Reading a nanobody interface on a DUF306 domain, one change at a time

This site poses a problem of mixed chemistry. The target is a DUF306 domain-containing protein from Prevotellaceae. Its surface here offers greasy and aromatic side chains (F57, Y68, L77, M99) set among charged ones (the acids E36 and D61, the bases K54 and R66) and the polar N75. A binder must cover the greasy patches while answering the charges with partners of opposite sign.

Target sequence: MKKLFMPMCFAAVLTFFSACGTTGKALSSLDALNGEWKITQVEGQNLTAQPGEKEAFMGFDVKENRLYGCTGCNNLLGGLQADAKKHTISFGQTGSTRMMCENMETEQKVLGAMAKVEKYEISANGVMLLKAADGTTVMTLQKK

The binder is a nanobody, a single antibody domain with three variable loops, CDR1 to CDR3. Residues are numbered sequentially along each chain as shown, not by an antibody scheme.

Starting binder sequence: EVQLVESGGGLVQAGGSLRLSCVASGIISGFDFAAWYRQPPGNERDWVATILKRYTDYADSVKGRFTVSRDNAKNTLYLQMNSLEPEDTATYYCWDILSDIWGQGTLVTVSS

The predicted pose of the binder on its target:
């Protein structure tokens, strides 16, 4: 007596569907830059909050190619040009709210270091290093 | 052509509240980077508040009394002003920072 085995056409055919509508976000390789980053060090020195200073941070809007933030005194707005394959970054001309604060030292350090930035590196711990052309770290940031 | 139009100013007693609105005519991407300034009579224009994405910041003289916000669906920037003082008397201007466009201003007068 033979038993007829019906192969399931897995048809694999099936299958497919695999509709991957939602998984396929083509990640901008710049996604890791996006967001707000507290400035923790400038040229090897910890930023120590001074009386009356605001938190110094840099915000990157990679979708709109924008830098925004605070120097500790003034609010910033600038451009953002980055290349995730070369790990390069630049800000172009920046504008500010042009306030005078009692202590302008942090702002001067931040703006001076920003002018040297040409490269970036992001670690798994939410730390970003902004580097000069020769690879020297000029700013250290922490994801907020 | 984008224009900014402020409204909501007027005469109010000390301790009162007003909400200023700044409506953009034309096409903008919202008020993601915007500010409020004010010019007291006979004085220079002073910074009041800034909004950068979700970050907000305020002049010390208005902290805790004023709140900047926006409604992108209405293309509108707001300044909620509470506990108004006579020193808040000024013409208030909105500024869209990306387009570098200012409104024409709305006068707020706070009487004692």
């Amino acid at each position: 007596m033979k038993k007829l085995f019906m192969p399931m056409c897995f048809a694999a055919v099936l299958t497919f569907f695999s509709a991957c509508g939602t998984t396929g976000k083509a990640l901008s390789s710049l996604d890791a830059l996006n967001g707000e980053w507290k400035i923790t060090q400038v040229e090897g020195q910890n930023l120590t909050a001074q009386p009356g200073e605001k938190e110094a941070f840099m915000g990157f809007d990679v979708k709109e190619n924008r830098l925004y933030g605070c120097t500790g005194c003034n609010n910033l707005l600038g451009g953002l040009q980055a290349d995730a394959k070369k790990h390069t970054i630049s800000f172009g001309q920046t504008g500010s709210t042009r306030m005078m604060c009692e202590n302008m030292e942090t702002e001067q350090k931040v703006l001076g270091a920003m002018a040297k930035v040409e490269k970036y590196e992001i670690s798994a711990n939410g730390v970003m290093l902004l580097k000069a052309a020769d690879g020297t770290t000029v700013m250290t940031l922490q994801k907020k | 052509e984008v224009q900014l139009v402020e409204s909501g100013g007027g005469l109010v007693q000390a301790g009162g509240s007003l909400r200023l609105s700044c409506v953009a005519s034309g096409i903008i991407s919202g008020f993601d980077f915007a500010a409020w300034y004010r010019q007291p009579p006979g004085n220079e224009r002073d910074w009041v508040a800034t909004i950068l994405k979700r970050y907000t910041d305020y002049a010390d003289s208005v902290k805790g009394r004023f709140t900047v916000s926006r409604d992108n669906a209405k293309n509108t920037l707001y300044l909620q002003m509470n506990s108004l003082e006579p020193e808040d008397t000024a013409t208030y201007y909105c500024w869209d920072i990306l387009s570098d466009i200012w409104g024409q201003g709305t006068l707020v007068t706070v009487s004692s």

Every structure here, and every statement about better or worse binding, comes from computation and not from a laboratory measurement.

In the starting model, binder F33 in CDR1 lay against target R66, Y68 and L77. In CDR2, T50 hydrogen-bonded to N75, L52 covered Y68, G69 and N75, K53 formed a salt bridge with D61 and touched Y68, Y55 sat on F57, and D57 paired with K54 and hydrogen-bonded to N75. In CDR3, I97 met L77, and L98 met R66 and L77. Framework W47 rested on M99. This was the first lead. Each candidate below altered the current lead, and replaced it only if predicted to be better.

The first candidate made one change, Y55L in CDR2. It was predicted to bind far more loosely than the current lead, which was kept. Y55 had rested on target F57; the model could not place L55 reliably. Leucine is greasy but has no aromatic ring, and losing that ring beside F57 may be what hurt.

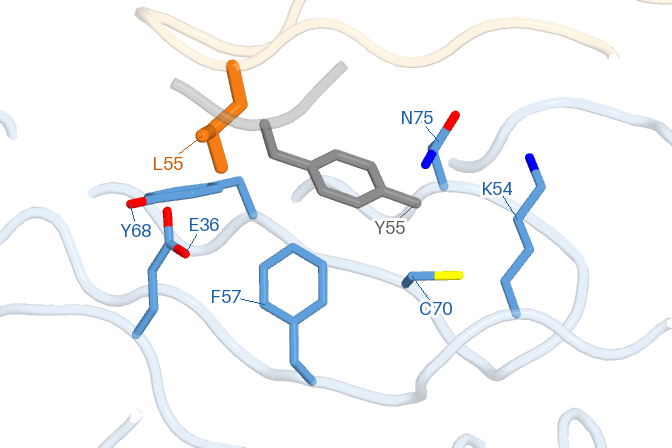
Y55L in close-up, with the old side chain gray, the new one orange and target residues, including F57 and N75, blue. The close-ups each come from a single predicted structure, whose polar contacts are dashed; the discussion ignores those that don't recur across predictions.

The next candidate combined L52P, Y55D and L98D. With these changes engineered in, the target was expected to find a far looser partner, so the lead stood. L52 had covered Y68, G69 and N75, Y55 had met F57, and L98 had met R66 and L77. None of the replacements was placed with confidence. Two greasy contacts became acids, a likely poor exchange beside F57 and L77, though the shares cannot be separated.

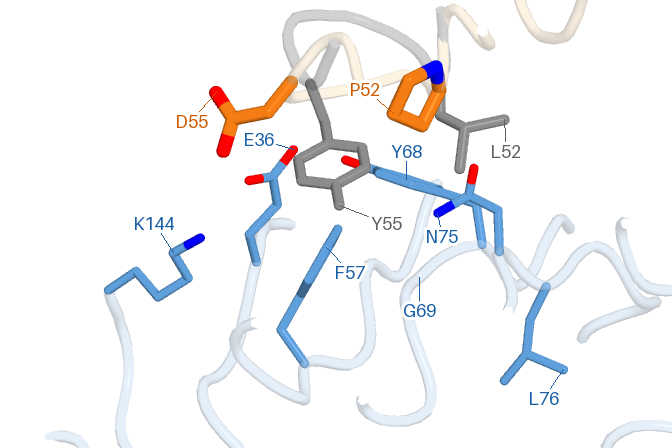
L52P and Y55D laid onto the earlier design's pose, near target F57, Y68, G69 and N75.

Then came K53R, Y55W and L98S together. Binding was predicted to be severely impaired, and the lead was unchanged. K53 had bridged to D61, Y55 had sat on F57, and L98 had covered R66 and L77; the new side chains had no dependable placement. Arginine keeps the positive charge and tryptophan keeps an aromatic ring, so the small, polar S98 is one suspect, but only one of three.

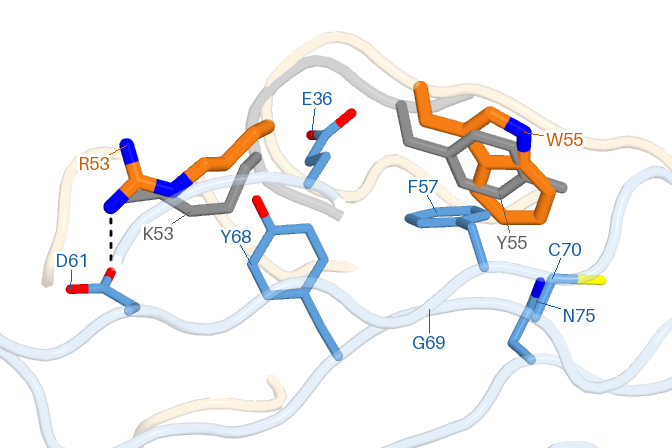
Y55W and K53R in close-up, near target F57, D61 and Y68.

F33V was tried alone in CDR1. The modelled binder came out much looser than the current lead, which was retained. F33 had spanned R66, Y68 and L77, whereas V33 could not be positioned reliably. Valine is greasy too, but much smaller and not aromatic, so it probably covers less of this three-residue patch.

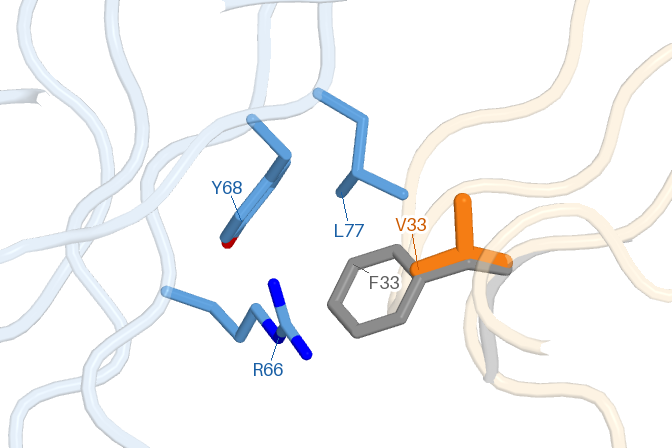
F33V laid onto the earlier design's pose, with target R66, Y68 and L77.

L52H, again a single change, followed in CDR2. The target was predicted to find it a looser partner, by a clear margin, and the lead did not move. L52 had lain over Y68, G69 and N75; H52 had no trustworthy pose. Histidine is more polar than leucine, which may suit this contact less well.

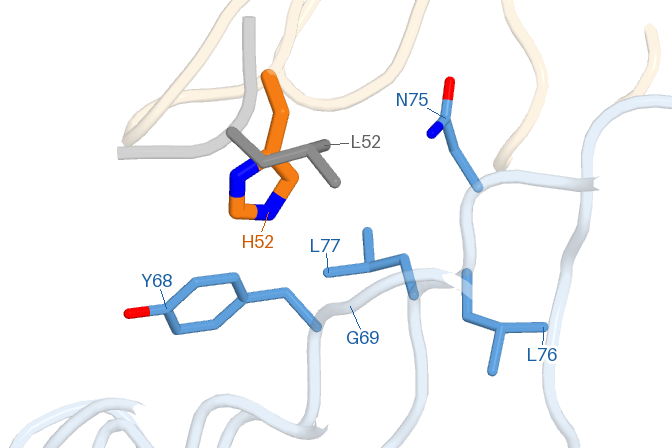
L52H in close-up, near target Y68, G69 and N75.

The next candidate carried F33V, L52K and K53Y. Predicted binding was greatly weakened, and the lead was kept. F33 and L52 had both touched Y68, while K53 had bridged to D61. The new residues were not confidently placed. Tyrosine carries no positive charge to pair with D61, a plausible part of the loss, although F33V had already scored poorly by itself.

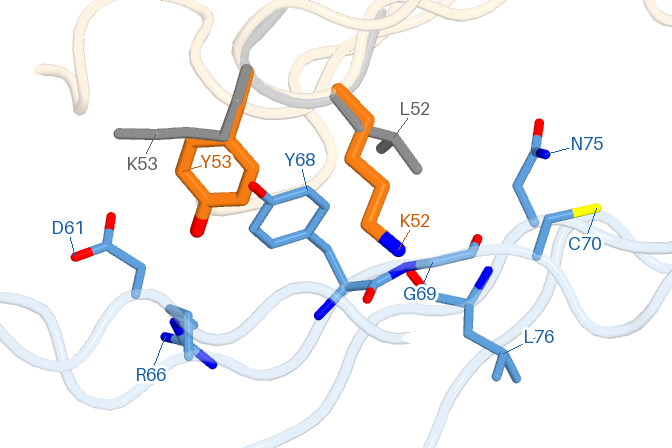
L52K and K53Y laid onto the earlier design's pose, near target D61, Y68 and N75.

F33R, K53L and Y55D were then combined. This binder was predicted to be far looser than the lead, which stayed in place. Contacts to R66, Y68 and L77 from F33, to D61 from K53, and to F57 from Y55 were all put at stake, and no replacement could be located with confidence. R33 would bring a positive charge towards the target's own R66, a likely source of repulsion.

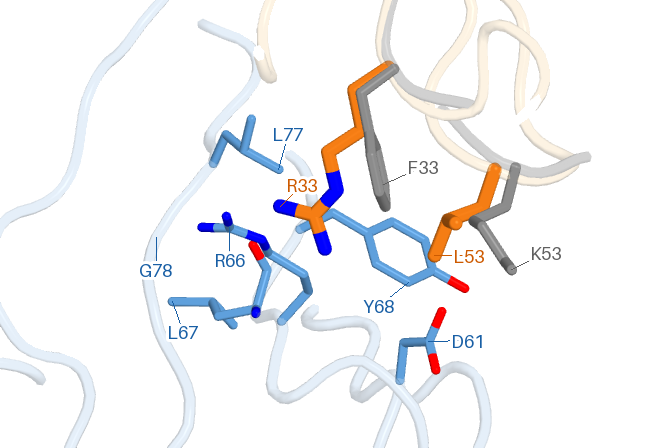
F33R and K53L laid onto the earlier design's pose, near target D61, R66, Y68 and L77.

Another triple followed: K53Y, D57W and I97Y. The target was expected to find it a much looser partner, and the lead carried on. K53 had paired with D61, D57 had paired with K54 and hydrogen-bonded to N75, and I97 had met L77. The new poses were unreliable. Two charged residues became uncharged, so both salt bridges were probably forfeited.

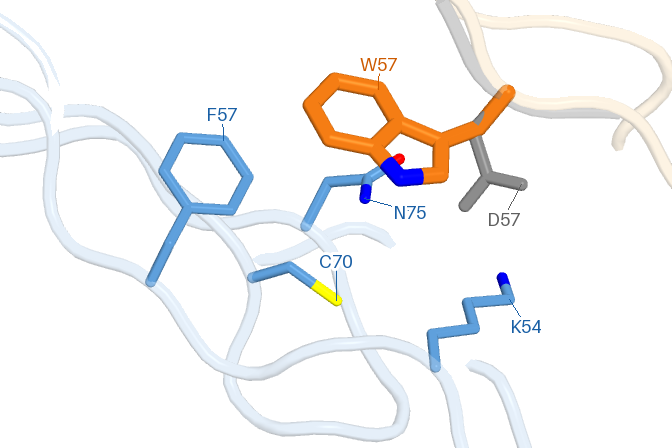
D57W laid onto the earlier design's pose, near target K54, F57 and N75.

K53F, Y55R and D57T were tested together in CDR2. Binding was predicted to be heavily impaired, leaving the lead as it was. The same two charged partners, D61 and K54, were affected, along with F57 under Y55. None of the substitutes settled into a confident position. Neither phenylalanine nor threonine is charged, so neither can restore a salt bridge.

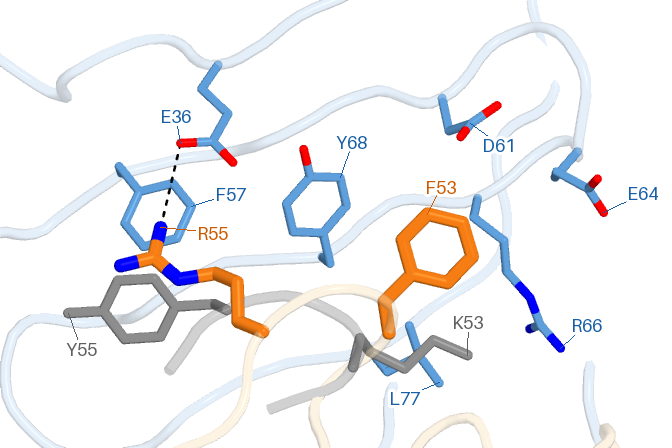
Y55R and K53F in close-up, near target F57, D61, R66 and Y68.

The next candidate joined D32N, R54S and L98F. It was predicted to bind more tightly than the current lead, and became the new lead. Neither D32 nor N32 held a steady target contact; R54 had none either, and S54 made only a marginal one with E36. F98 kept L98's contacts with R66 and L77 and added G78. Elsewhere, F33 gained D61 but lost L77, while L52 gained L77. The larger aromatic side chain at 98 may have helped, but no candidate isolated it.

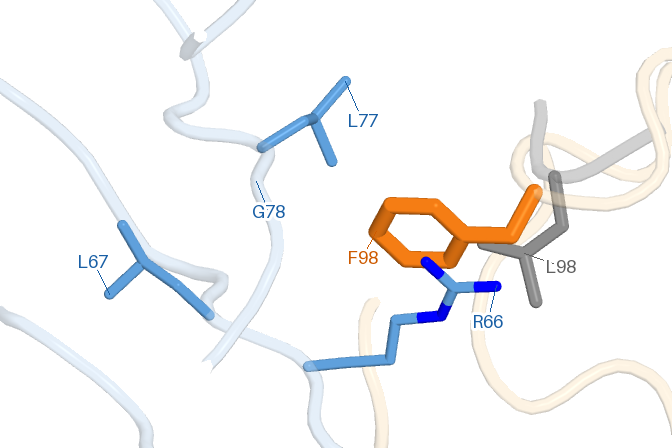
L98F in close-up, with target R66, L77 and G78.

On this new lead, L52M, D57Y and F98Q were introduced. The target was predicted to find the result a far looser partner, so the lead was not replaced. L52 had covered Y68, N75 and L77, D57 had paired with K54, and F98 had met R66, L77 and G78. The replacements lacked confident poses. Tyrosine cannot supply D57's negative charge, a reasonable partial explanation.

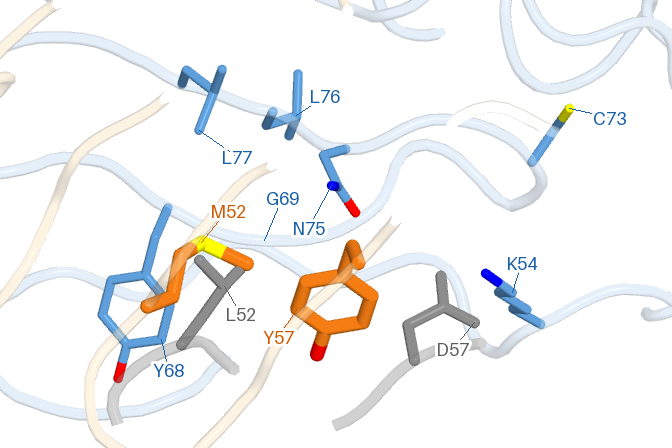
L52M and D57Y in close-up, near target K54, Y68, N75 and L77.

D57G, I97V and F98Y came next. Binding was predicted to be much poorer, and the lead persisted. D57 had held K54 and N75, I97 had touched L77, and F98 had covered R66, L77 and G78; the new residues were not reliably placed. Glycine has no side chain with which to meet K54, which probably mattered, but the other two changes may have contributed.

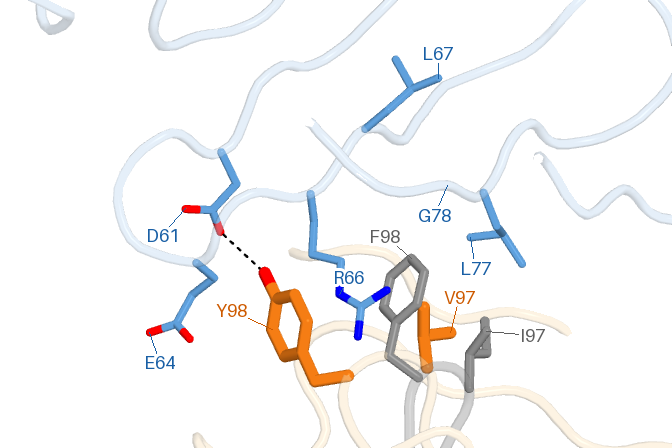
F98Y and I97V in close-up, near target R66, L77 and G78.

The following candidate made N32D, K53R and F98L, restoring the original residues at 32 and 98. It was predicted to be far looser than the lead, which remained. Here the poses were clear. R53 kept both the salt bridge with D61 and the contact with Y68, and D32, like N32, held nothing steadily. L98 kept R66 and L77 but lost G78; F33 swapped D61 for L77, and L52 let go of L77. These modest shifts do not explain so large a drop.

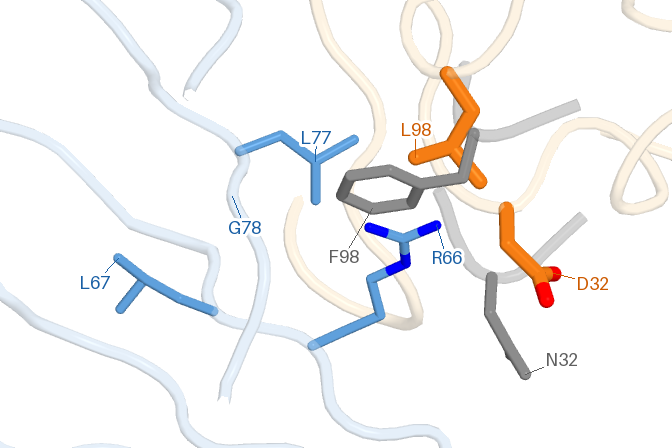
F98L and N32D in close-up, with target R66, L77 and G78.

I97M was a single change in CDR3. The target was predicted to find it a tighter partner, and it became the current lead. M97 still touched L77, just as I97 had. Around it, F33 regained L77 and gave up D61, L52 let go of L77, and F98 let go of G78. Methionine is unbranched and flexible, which may let it fit against L77 more easily.

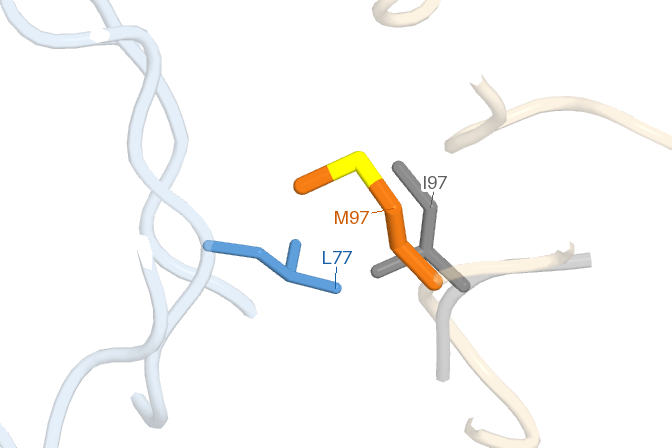
I97M in close-up, with target L77.

S54D, Y55R and D57H were then made together in CDR2. Binding was predicted to be drastically impaired, and the lead held. S54 had only grazed E36, Y55 had sat on F57, and D57 had paired with K54 and touched N75. No new side chain was placed dependably. An acid at 54 would face the acidic E36, and the loss of D57's negative charge would weaken its pairing with K54; either could plausibly contribute.

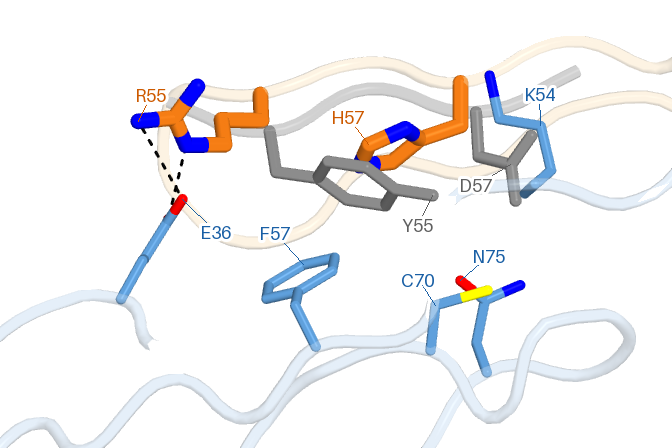
Y55R and D57H in close-up, near target K54, F57 and N75.

M97L changed only the CDR3 residue just discussed. The model put it far looser than the current lead, which was kept. L97 still touched L77, but F33 no longer did. Leucine is as greasy as methionine but branched and less flexible, so shape may matter here more than greasiness; the contacts alone do not account for the size of the drop.

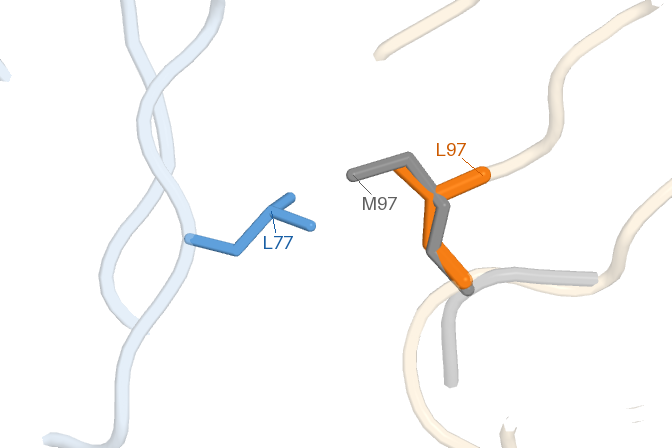
M97L in close-up, with target L77.

F33V, L52Y and Y58F were combined next. The target was expected to find this a looser partner, by a plain margin, and the lead remained. V33 kept only L77, losing R66 and Y68. Y52 kept Y68, exchanged G69 for D61 and R66, and hydrogen-bonded to D61. Position 58 grazed K54 before and after. Y55 gained Y68 and a hydrogen bond to N75, M97 gained S96, and K53 lost Y68. The smaller V33 probably cost more than the new polar contacts returned.

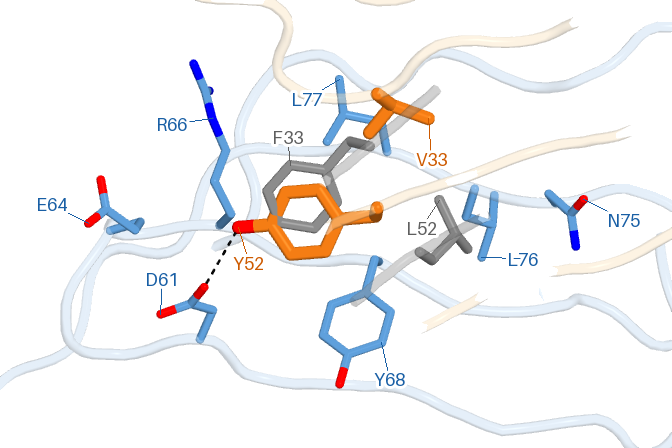
L52Y and F33V in close-up, near target D61, R66, Y68 and L77.

Last came L52G alone. Binding was predicted to be badly impaired, so the lead stood. L52 had covered Y68 and G69, and G52 had no confident pose. Glycine has no side chain to bury there, the likeliest reason for the loss.

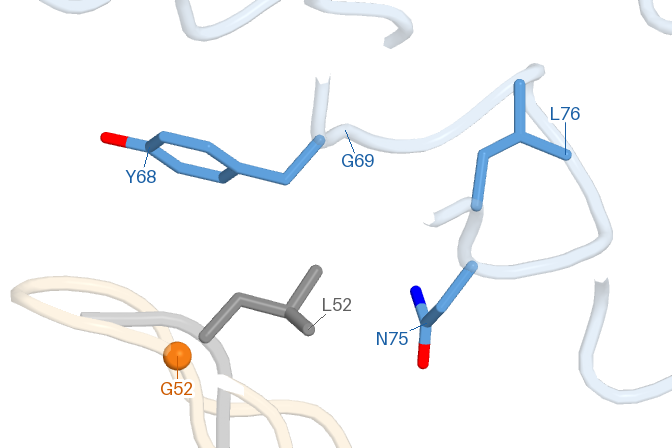
L52G laid onto the earlier design's pose, near target Y68, G69 and N75.

The overall best was therefore the starting binder carrying D32N, R54S, L98F and I97M, predicted to bind far better than the start. Its modelled interface was only moderately confident.

Final binder sequence: EVQLVESGGGLVQAGGSLRLSCVASGIISGFNFAAWYRQPPGNERDWVATILKSYTDYADSVKGRFTVSRDNAKNTLYLQMNSLEPEDTATYYCWDMFSDIWGQGTLVTVSS

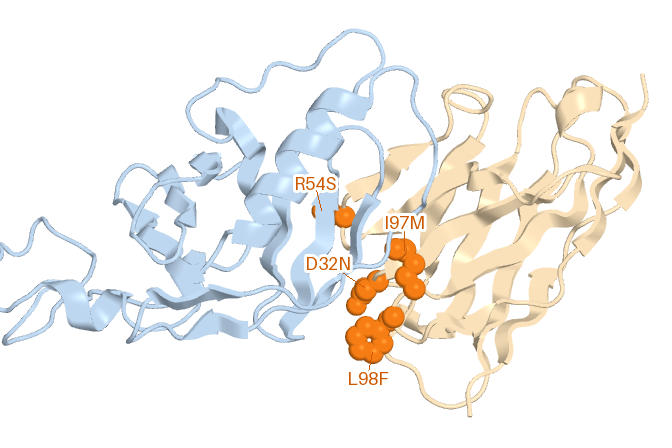
The whole final complex, with the target pale blue, the binder pale orange and the side chains that differ from the start as orange spheres.

What does this target want from a binder? The predictions favor a large aromatic at 33, where phenylalanine covers R66, Y68 and L77 and valine alone fell far short. They favor leucine at 52, against Y68 and G69; histidine and glycine each failed singly. They favor tyrosine at 55, over F57, where leucine alone was much worse.

The charged pairs deserve respect. K53 faces D61 and D57 faces K54, and every candidate that removed either charge was predicted to be far worse, though always alongside other changes. Arginine at 53 can keep the bridge, yet both candidates carrying it did poorly, so lysine is the safer choice.

In CDR3, the predictions favor methionine at 97, against L77, over isoleucine and leucine, both compared directly. At 98 they lean towards phenylalanine, beside R66, and away from acidic or polar replacements, but that position was never tested alone. T50 at N75, W47 at T97 and M99, and Y37, whose side chain hydrogen-bonds to the backbone of T97, completed the final interface and were never varied. The things to avoid are small side chains on the greasy patch, lost or reversed charges opposite D61 and K54, and the assumption that a kept contact means kept binding.